The target is a TLDc domain-containing protein from Pentapetalae, and the sequence used here may represent a single domain of it. The site brings together helical residues, a short strand and the adjoining loops, and the binder is a nanobody (VHH) of 123 residues.

Target sequence: MPKLTDESLFLYAELYGFLQLALPNIVKGCEWGSTVKHGISLRTLIRKSGDLPGPCLLITGDMQGAIFGGLFESPLAPTAKQKYQGTNQTFVFTTIDGGPRLFRPKGANRYFYLCLNDLLAFGGGGNFALRLDGDLLNFNFVARRLSGTSGPCDTFENQCLAHNQEFELKNVELWGFTHSSQYTN

Starting binder sequence: QVQLVETGGGLVQAGGSLRLSCAASGSISRIETMGWFRQAPGKEREFVATIFLREDYTYYADSVKGRFTISRDNGKNMVYLQMHSLKPEDTAIYYCAAAEQLTLGSSGGFDYWGQGTQVTVSS

Modelled complex:
Amino acid sequence: MPKLTDESLFLYAELYGFLQLALPNIVKGCEWGSTVKHGISLRTLIRKSGDLPGPCLLITGDMQGAIFGGLFESPLAPTAKQKYQGTNQTFVFTTIDGGPRLFRPKGANRYFYLCLNDLLAFGGGGNFALRLDGDLLNFNFVARRLSGTSGPCDTFENQCLAHNQEFELKNVELWGFTHSSQYTN
Amino acid sequence: QVQLVETGGGLVQAGGSLRLSCAASGSISRIETMGWFRQAPGKEREFVATIFLREDYTYYADSVKGRFTISRDNGKNMVYLQMHSLKPEDTAIYYCAAAEQLTLGSSGGFDYWGQGTQVTVSS
Repeated sequence: MPKLTDESLFLYAELYGFLQLALPNIVKGCEWGSTVKHGISLRTLIRKSGDLPGPCLLITGDMQGAIFGGLFESPLAPTAKQKYQGTNQTFVFTTIDGGPRLFRPKGANRYFYLCLNDLLAFGGGGNFALRLDGDLLNFNFVARRLSGTSGPCDTFENQCLAHNQEFELKNVELWGFTHSSQYTN
Repeated sequence: QVQLVETGGGLVQAGGSLRLSCAASGSISRIETMGWFRQAPGKEREFVATIFLREDYTYYADSVKGRFTISRDNGKNMVYLQMHSLKPEDTAIYYCAAAEQLTLGSSGGFDYWGQGTQVTVSS
């Protein structure tokens, strides 16, 4: 049974169990809690990550029903120039083409994830495994979904995580993890 | 490249047991998932069992839970399928499969396949 404090548009029991196996040991068995549940600007996503310190799971999907995402360390700290962050605990995953698949770093580089003011991306060496853009919301007042790209990269040796290399995101969720020990201090 | 060779198939009476073995060779250090699939004549290949090598986690199709056990040796080059309480509907060619990523139950998630070994369960 999933231990979620919030409803999810993406998580189902099989996917929850699959992703839990790949989480860092320090957060295995923790309750999952979310601060972001709907399509919002990338700037708001980055700001909301501050509510979920530690390992944090990004879960999103394209309009054709693929579910995909990656693990990063919260809070996100945008840099002034392209500076990769993260560790070899970073991964990306997808549910495209018949079930969950998860890609860990293969050792070719240390391009785990990148956070700029208007960009969140995983991987490098070729494409980004996953890239989220929010810049169109900044240039007009009409609400729209976040957009993104995905392609094979050297970091994870992944396939495209979505049905197309360019896509609109259905919704975006950030999930953090709560230890019972937080109640003892 | 990775090569997979299955052995241990044969003819057995219903209620009997068999143990299948899968020997992996080649560039096996990058393998994260191994598993067993089966295909009966005229049917699609179906999932039987999987093991995540780093996590030492096993997962089974409902049709074989409690009767079949997947395991591996310490060197990660041998994977076994111990089959008990065999039924005629277990008759199939059994395939060993391997993947360089974590993958759950779907044949499309596996990169390497063996040639298969026949298991026949008589009534």

On the target, the site comprises helical Glu14, Phe18, Leu21 and Ala22, strand residues Arg101 to Phe103, and loop residues Asp97 to Pro100, Arg104, Lys106 and Glu157. Numbering is sequential along each chain and follows no antibody scheme. All structures and effects on binding are model predictions, with nothing measured experimentally. Each trial modifies, and is compared with, the reference: the best design so far, initially the starting binder.

## Trial 1: R30S

R30S replaces a CDR1 arginine that forms a salt bridge with target Glu157. The variant underperforms the reference in silico. Ser30 only grazes target Lys106, and the likely cost is the loss of the ion pair, which a short, neutral side chain cannot supply.

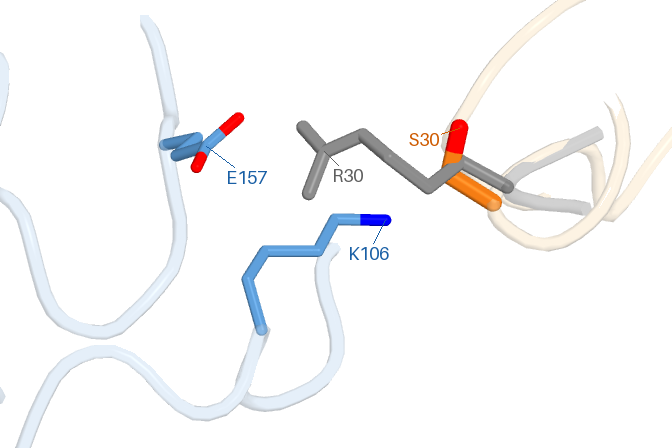
R30S near target Lys106 and Glu157, with the old side chain in gray, the new one in orange and target residues in blue. Only one of the repeated predictions is pictured each time, with dashes for its possible hydrogen bonds; the text counts only contacts that most of the models share.

## Trial 2: S106P

In CDR3, S106P removes a serine that rests against target Gly98 and hydrogen-bonds to its backbone. The substitution is predicted to stabilize the complex and is carried forward. Pro106 has no persistent target contact in this model, but neighboring binder Ser107 now touches target Gly99 and forms hydrogen bonds with Pro100 and Arg101. Proline restricts backbone rotation, so the benefit may come from shaping the loop.

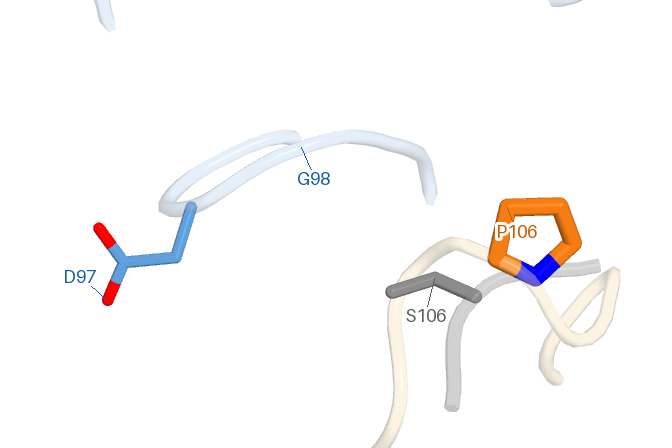
S106P beside target Asp97 and Gly98.

## Trial 3: Q101H and G108K

Q101H alters a CDR3 glutamine lying against target Arg101 and Phe103, while G108K replaces a glycine in marginal contact with Arg101. The pair outperforms the reference in silico, and both substitutions are retained. Binder His101 keeps the glutamine's partners, Lys108 meets target Asp97 and hydrogen-bonds through its backbone to Arg101, and binder Ser107 loses its recently gained contacts. A positive charge near Asp97 plausibly helps, although neither substitution is tested alone.

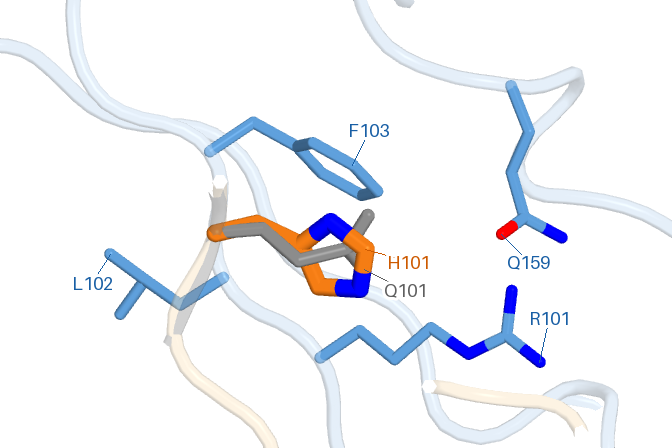
Q101H with target Arg101, Leu102, Phe103 and Gln159.

## Trial 4: E55I

Glu55 in CDR2 forms a salt bridge with target Arg104, and E55I makes this position hydrophobic. The change is predicted to destabilize the complex substantially. Ile55 contacts target Leu21, but Arg104 loses this ion pair, a second one with binder Glu32, and its packing with binder Leu102. The acid probably holds Arg104 where several binder residues can engage it.

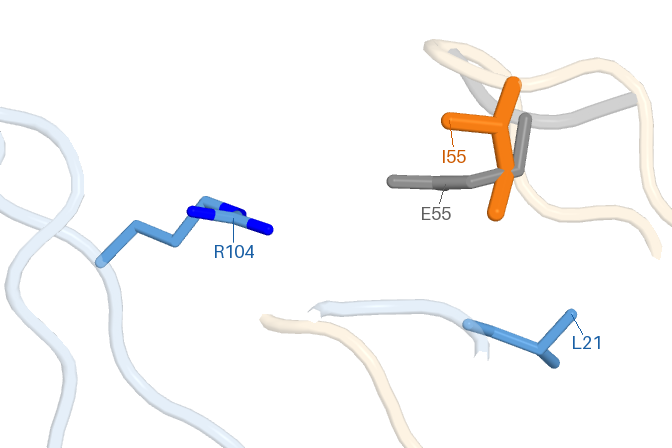
E55I with target Leu21 and Arg104.

## Trial 5: L102F and P106L

L102F enlarges binder Leu102, which contacts target Phe18, Leu102 and Arg104 and pairs backbone to backbone with that target leucine. P106L replaces a proline that, in the current reference, lies against target Gly98 and Gly99. Together they underperform in silico.

Binder Phe102 gains target Leu21 and Ala22 but leaves Arg104, and binder Leu106 adds target Asp97. Elsewhere, binder His101 reaches target Glu157, while binder Phe52 loses target Phe18. Crowding by the ring or a looser loop could outweigh the added contacts, but the two effects cannot be separated.

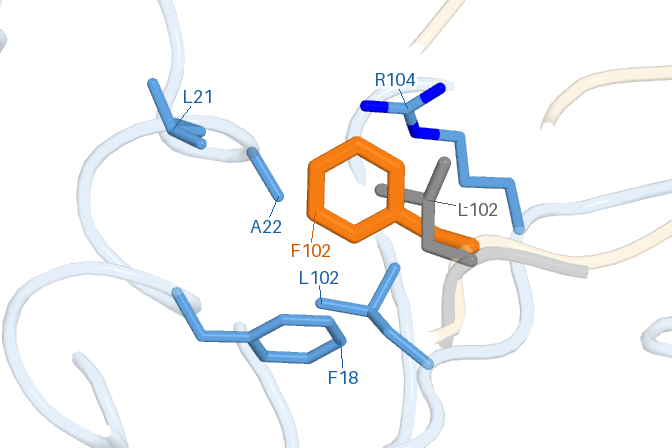
L102F among target Phe18, Leu21, Ala22, Leu102 and Arg104.

## Trial 6: Y57I and L104Y

Y57I changes a CDR2 tyrosine resting on target Leu21, and L104Y changes a CDR3 leucine touching target Glu14, Phe18 and Pro100. Predicted stability is essentially unchanged, so the reference stands. Ile57 keeps Leu21, whereas Tyr104 keeps Phe18 and Pro100 but gives up Glu14. New contacts from binder Tyr59 to target Leu21, and from binder Thr103 to target Pro100 and Arg101, may offset that loss.

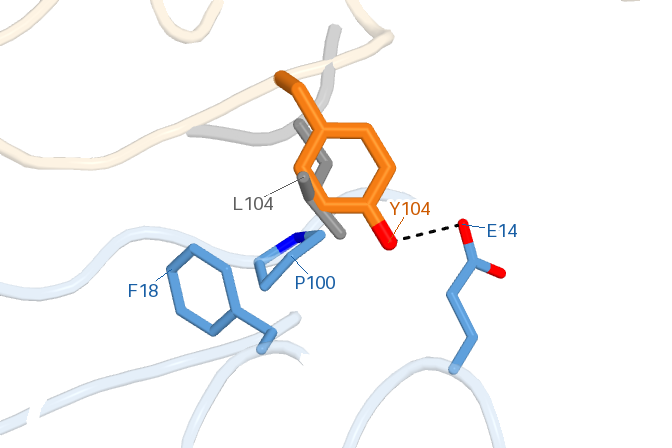
L104Y with target Glu14, Phe18 and Pro100.

## Trial 7: Y57F

Y57F removes only the hydroxyl from the binder tyrosine that contacts target Leu21. In silico, the variant performs on a par with the reference and is not adopted. Phe57 makes the same contact, suggesting that the hydroxyl contributes little at this nonpolar spot.

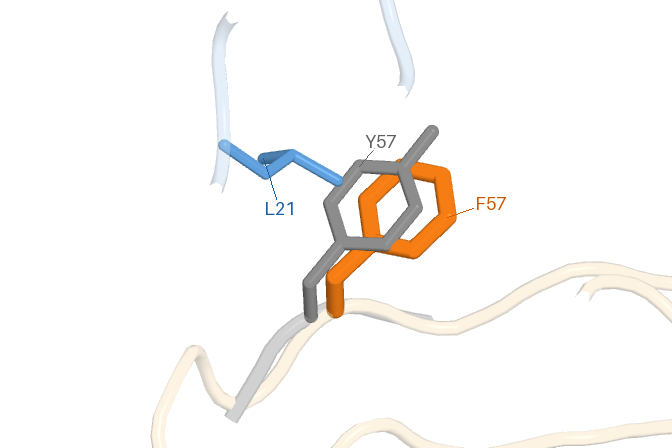
Y57F beside target Leu21.

## Trial 8: Y57L and G109N

Y57L puts leucine at the same position facing target Leu21, and G109N adds a side chain to a CDR3 glycine that brushes target Arg101. The combination is predicted to destabilize the complex. Leu57 retains Leu21, while Asn109 lies against Arg101 and hydrogen-bonds to the backbone of target Gly99. Target Pro100 gains a hydrogen bond from binder Thr103 but loses contact with binder Leu104. Since position 57 tolerates other residues, losing the flexible glycine is the likelier cause, though this is not isolated.

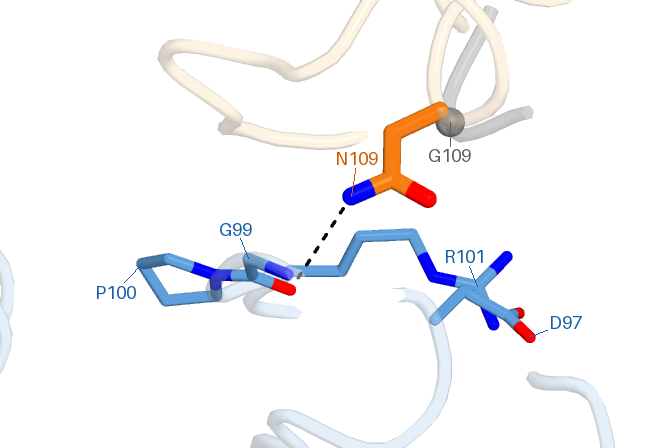
G109N with target Asp97, Gly99, Pro100 and Arg101.

## Trial 9: R30K and F52Y

R30K exchanges the basic residue paired with target Glu157, and F52Y adds a hydroxyl to the CDR2 ring contacting target Phe18 and Leu21. This variant underperforms the reference in silico. Lys30 preserves the salt bridge and Tyr52 keeps both hydrophobic partners, so the contacts do not explain the result.

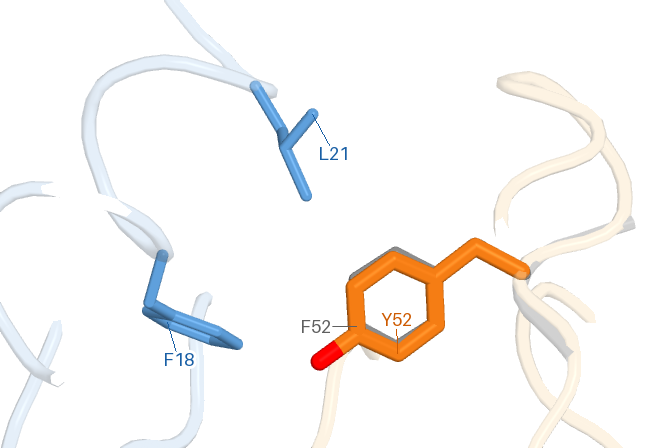
F52Y against target Phe18 and Leu21.

## Trial 10: R54Y

R54Y replaces a CDR2 arginine that sits close to the like charge of target Arg104. The model predicts a destabilized complex. Tyr54 makes no lasting contact with the target. Any relief of repulsion appears insufficient, and the arginine may have a structural role that its contacts do not reveal.

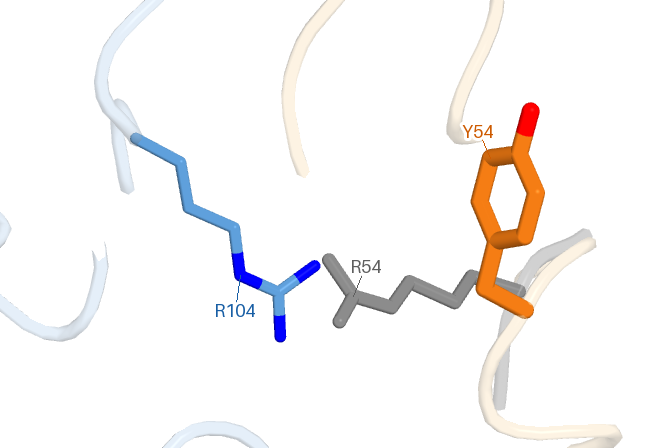
R54Y near target Arg104.

## Trial 11: F52W

F52W enlarges the binder ring that lies against target Phe18 and Leu21. The substitution underperforms in silico. Trp52 retains both partners, but target Pro100 trades its packing with binder Leu104 for a hydrogen bond with binder Thr103. The bulkier indole may disturb the seating of CDR3, which shares Phe18 with this position.

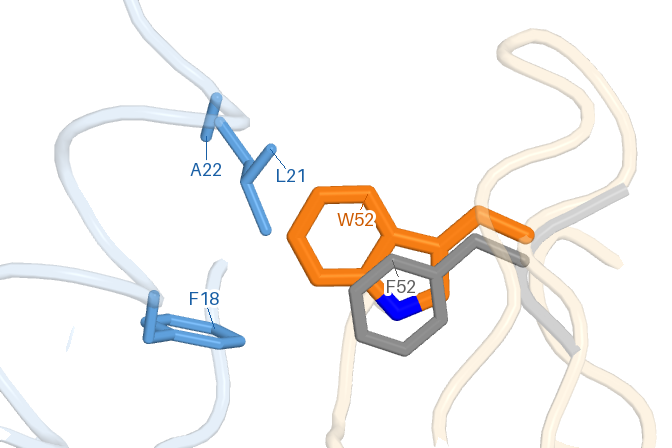
F52W with target Phe18, Leu21 and Ala22.

## Trial 12: Y57T and Y59I

Y57T and Y59I replace two CDR2 tyrosines, the first resting on target Leu21 and the second scarcely reaching target Glu14. The computed outcome is about level with the reference, which stays in place. Thr57 still contacts Leu21, and Ile59 has no consistent partner. Neither aromatic ring seems essential in this background.

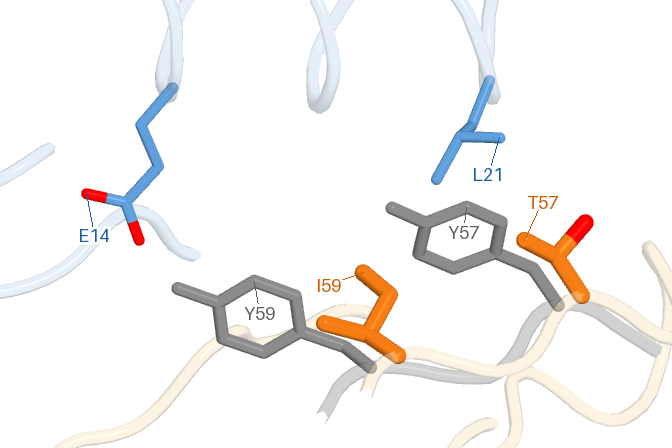
Y57T and Y59I with target Glu14 and Leu21.

## Trial 13: H101Y and L104A

H101Y changes the binder histidine contacting target Arg101 and Phe103, while L104A shortens the leucine spanning target Glu14, Phe18 and Pro100. The two are predicted to destabilize the complex. Tyr101 keeps the histidine's partners. Ala104 forms a backbone hydrogen bond with Pro100 but packs only against Phe18, and binder Lys108 loses target Asp97. Reduced nonpolar coverage at position 104 is a plausible cause, although H101Y may contribute.

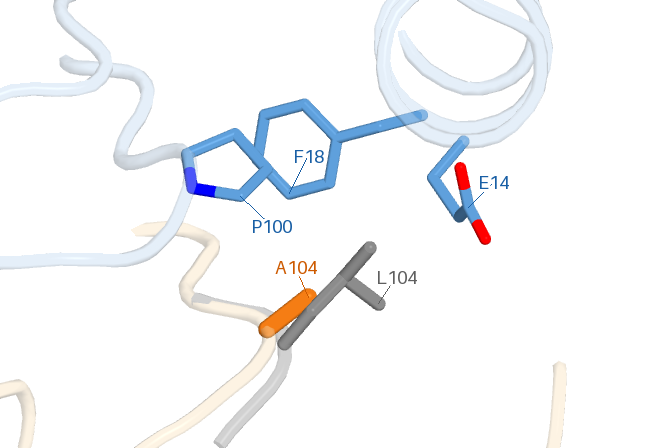
L104A with target Glu14, Phe18 and Pro100.

## Trial 14: E32D and P106R

E32D shortens the CDR1 acid that bridges target Arg104 and Lys106, and P106R replaces the proline against target Gly98 and Gly99. In silico, the pair underperforms the reference. Asp32 reaches only Lys106. Arg106 forms a salt bridge with target Glu14 and a hydrogen bond to the Gly98 backbone; binder Thr103 also bonds to target Pro100, while binder Lys108 leaves target Asp97. These gains may not repay the lost Arg104 bridge, the lost loop restraint, or both.

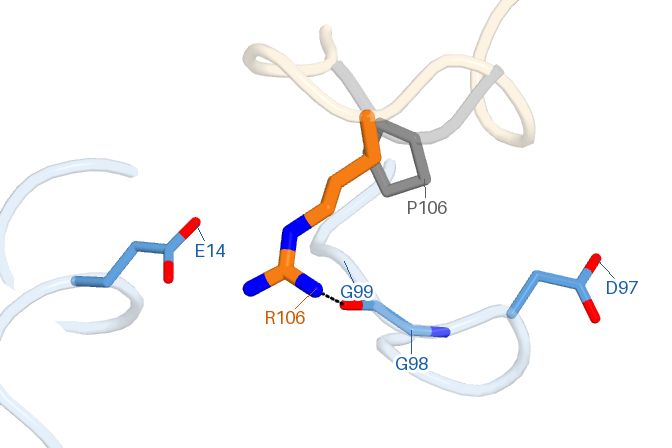
P106R with target Glu14, Asp97, Gly98 and Gly99.

## Trial 15: F52I

F52I puts a smaller, branched side chain in place of the binder ring touching target Phe18 and Leu21. Little change in stability is predicted, and the reference is kept. Ile52 contacts only Phe18, binder Glu55 picks up Leu21, and binder Glu32 loses its bridge to target Lys106. Taken with F52W, this suggests that the position accepts a smaller hydrophobic residue more readily than a larger one.

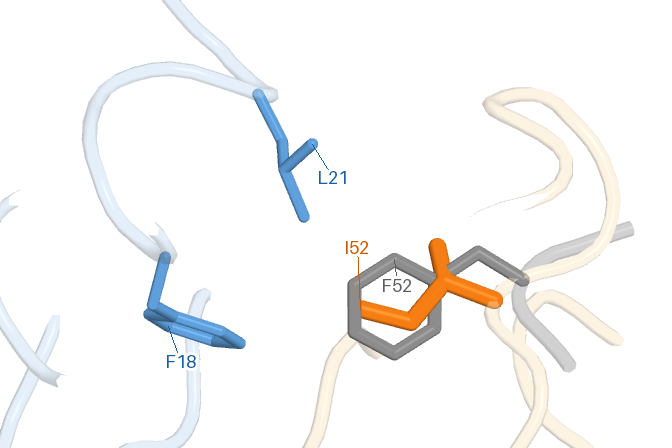
F52I beside target Phe18 and Leu21.

## Trial 16: R30M and L102F

R30M removes the charge paired with target Glu157, and L102F again replaces the binder leucine contacting target Phe18, Leu102 and Arg104. The variant underperforms in silico by a wide margin. Met30 merely skims target Lys106. Phe102 keeps the leucine's partners and adds target Leu21 and Ala22, and binder Asp111 gains a salt bridge with target Arg101. The missing Glu157 bridge probably matters, as with R30S, and the larger ring may compound the loss.

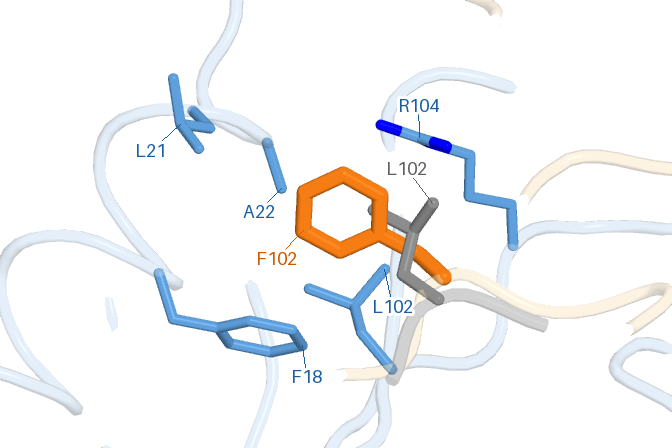
L102F with target Phe18, Leu21, Ala22, Leu102 and Arg104.

## Trial 17: L102Y

L102Y alone changes the binder leucine set among target Phe18, Leu102 and Arg104. It is predicted to destabilize the complex strongly. Tyr102 preserves those contacts and the backbone pairing and adds a hydrogen bond to Arg104, but that arginine loses its salt bridge with binder Glu32. An aromatic residue here probably fits poorly beside the charged network, consistent with both variants containing L102F.

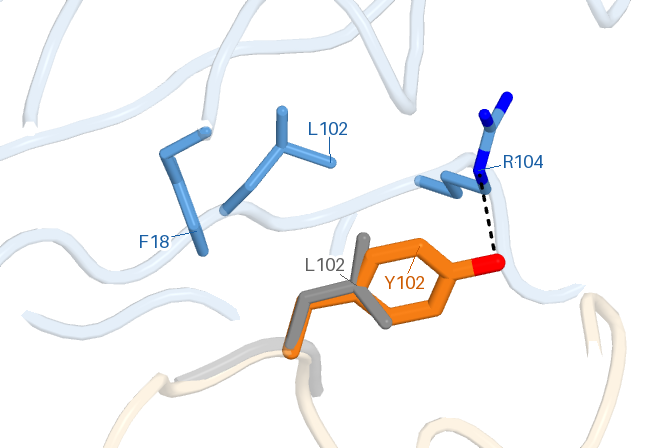
L102Y with target Phe18, Leu102 and Arg104.

## Trial 18: G105H

G105H adds a side chain to a CDR3 glycine with no sustained target contact. The variant outperforms the reference in silico and replaces it. His105 lies against target Glu14 and hydrogen-bonds to it. The likely benefit is that the imidazole offers this acid a hydrogen-bond donor from a previously unused position.

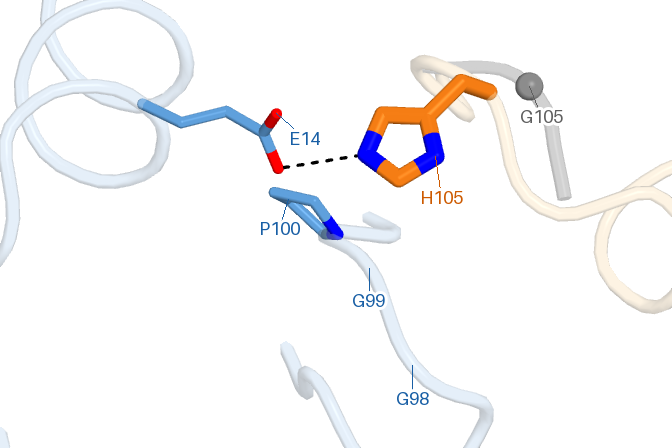
G105H with target Glu14, Gly98, Gly99 and Pro100.

## Final design and interface preferences

The best design carries Q101H, G105H, S106P and G108K, all in CDR3. It far outperforms the starting binder in silico, and its interface is predicted with confidence.

Final binder sequence: QVQLVETGGGLVQAGGSLRLSCAASGSISRIETMGWFRQAPGKEREFVATIFLREDYTYYADSVKGRFTISRDNGKNMVYLQMHSLKPEDTAIYYCAAAEHLTLHPSKGFDYWGQGTQVTVSS

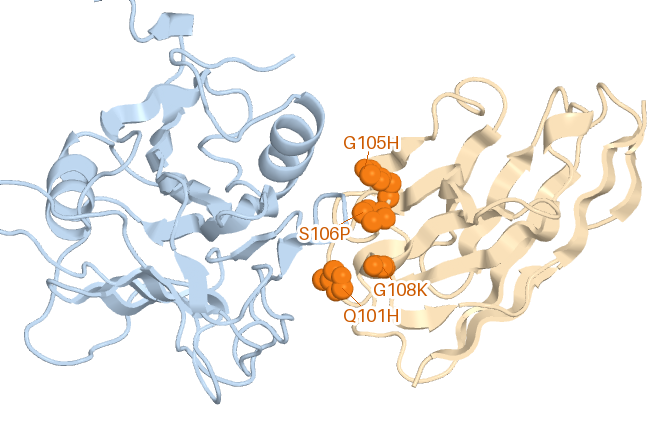
The final complex, with the target in pale blue, the binder in pale orange and side chains that differ from the start as orange spheres.

The predictions favor a binder that combines complementary charges with closely fitted hydrophobic side chains. Binder Glu32 and Glu55 supply long acidic side chains to target Arg104, and binder Arg30 supplies a positive charge to target Glu157. Around target Phe18, the preferred binder residues are leucine at 102, which also pairs with the target strand, a nonpolar residue no larger than phenylalanine at 52, and probably something larger than alanine at 104. Binder positions 57 and 59 appear more permissive.

Elsewhere in CDR3, the predictions favor histidine at 105 facing target Glu14, proline at 106 beside the target's glycine-containing loop, and the combination of His101 and Lys108 against target Arg101, Phe103 and Asp97. They disfavor neutralizing binder positions 30 or 55, placing an aromatic ring at 102, enlarging 52, and exchanging Arg54 for tyrosine. Above all, they disfavor new contacts gained at the expense of the salt bridges to target Arg104 and Glu157.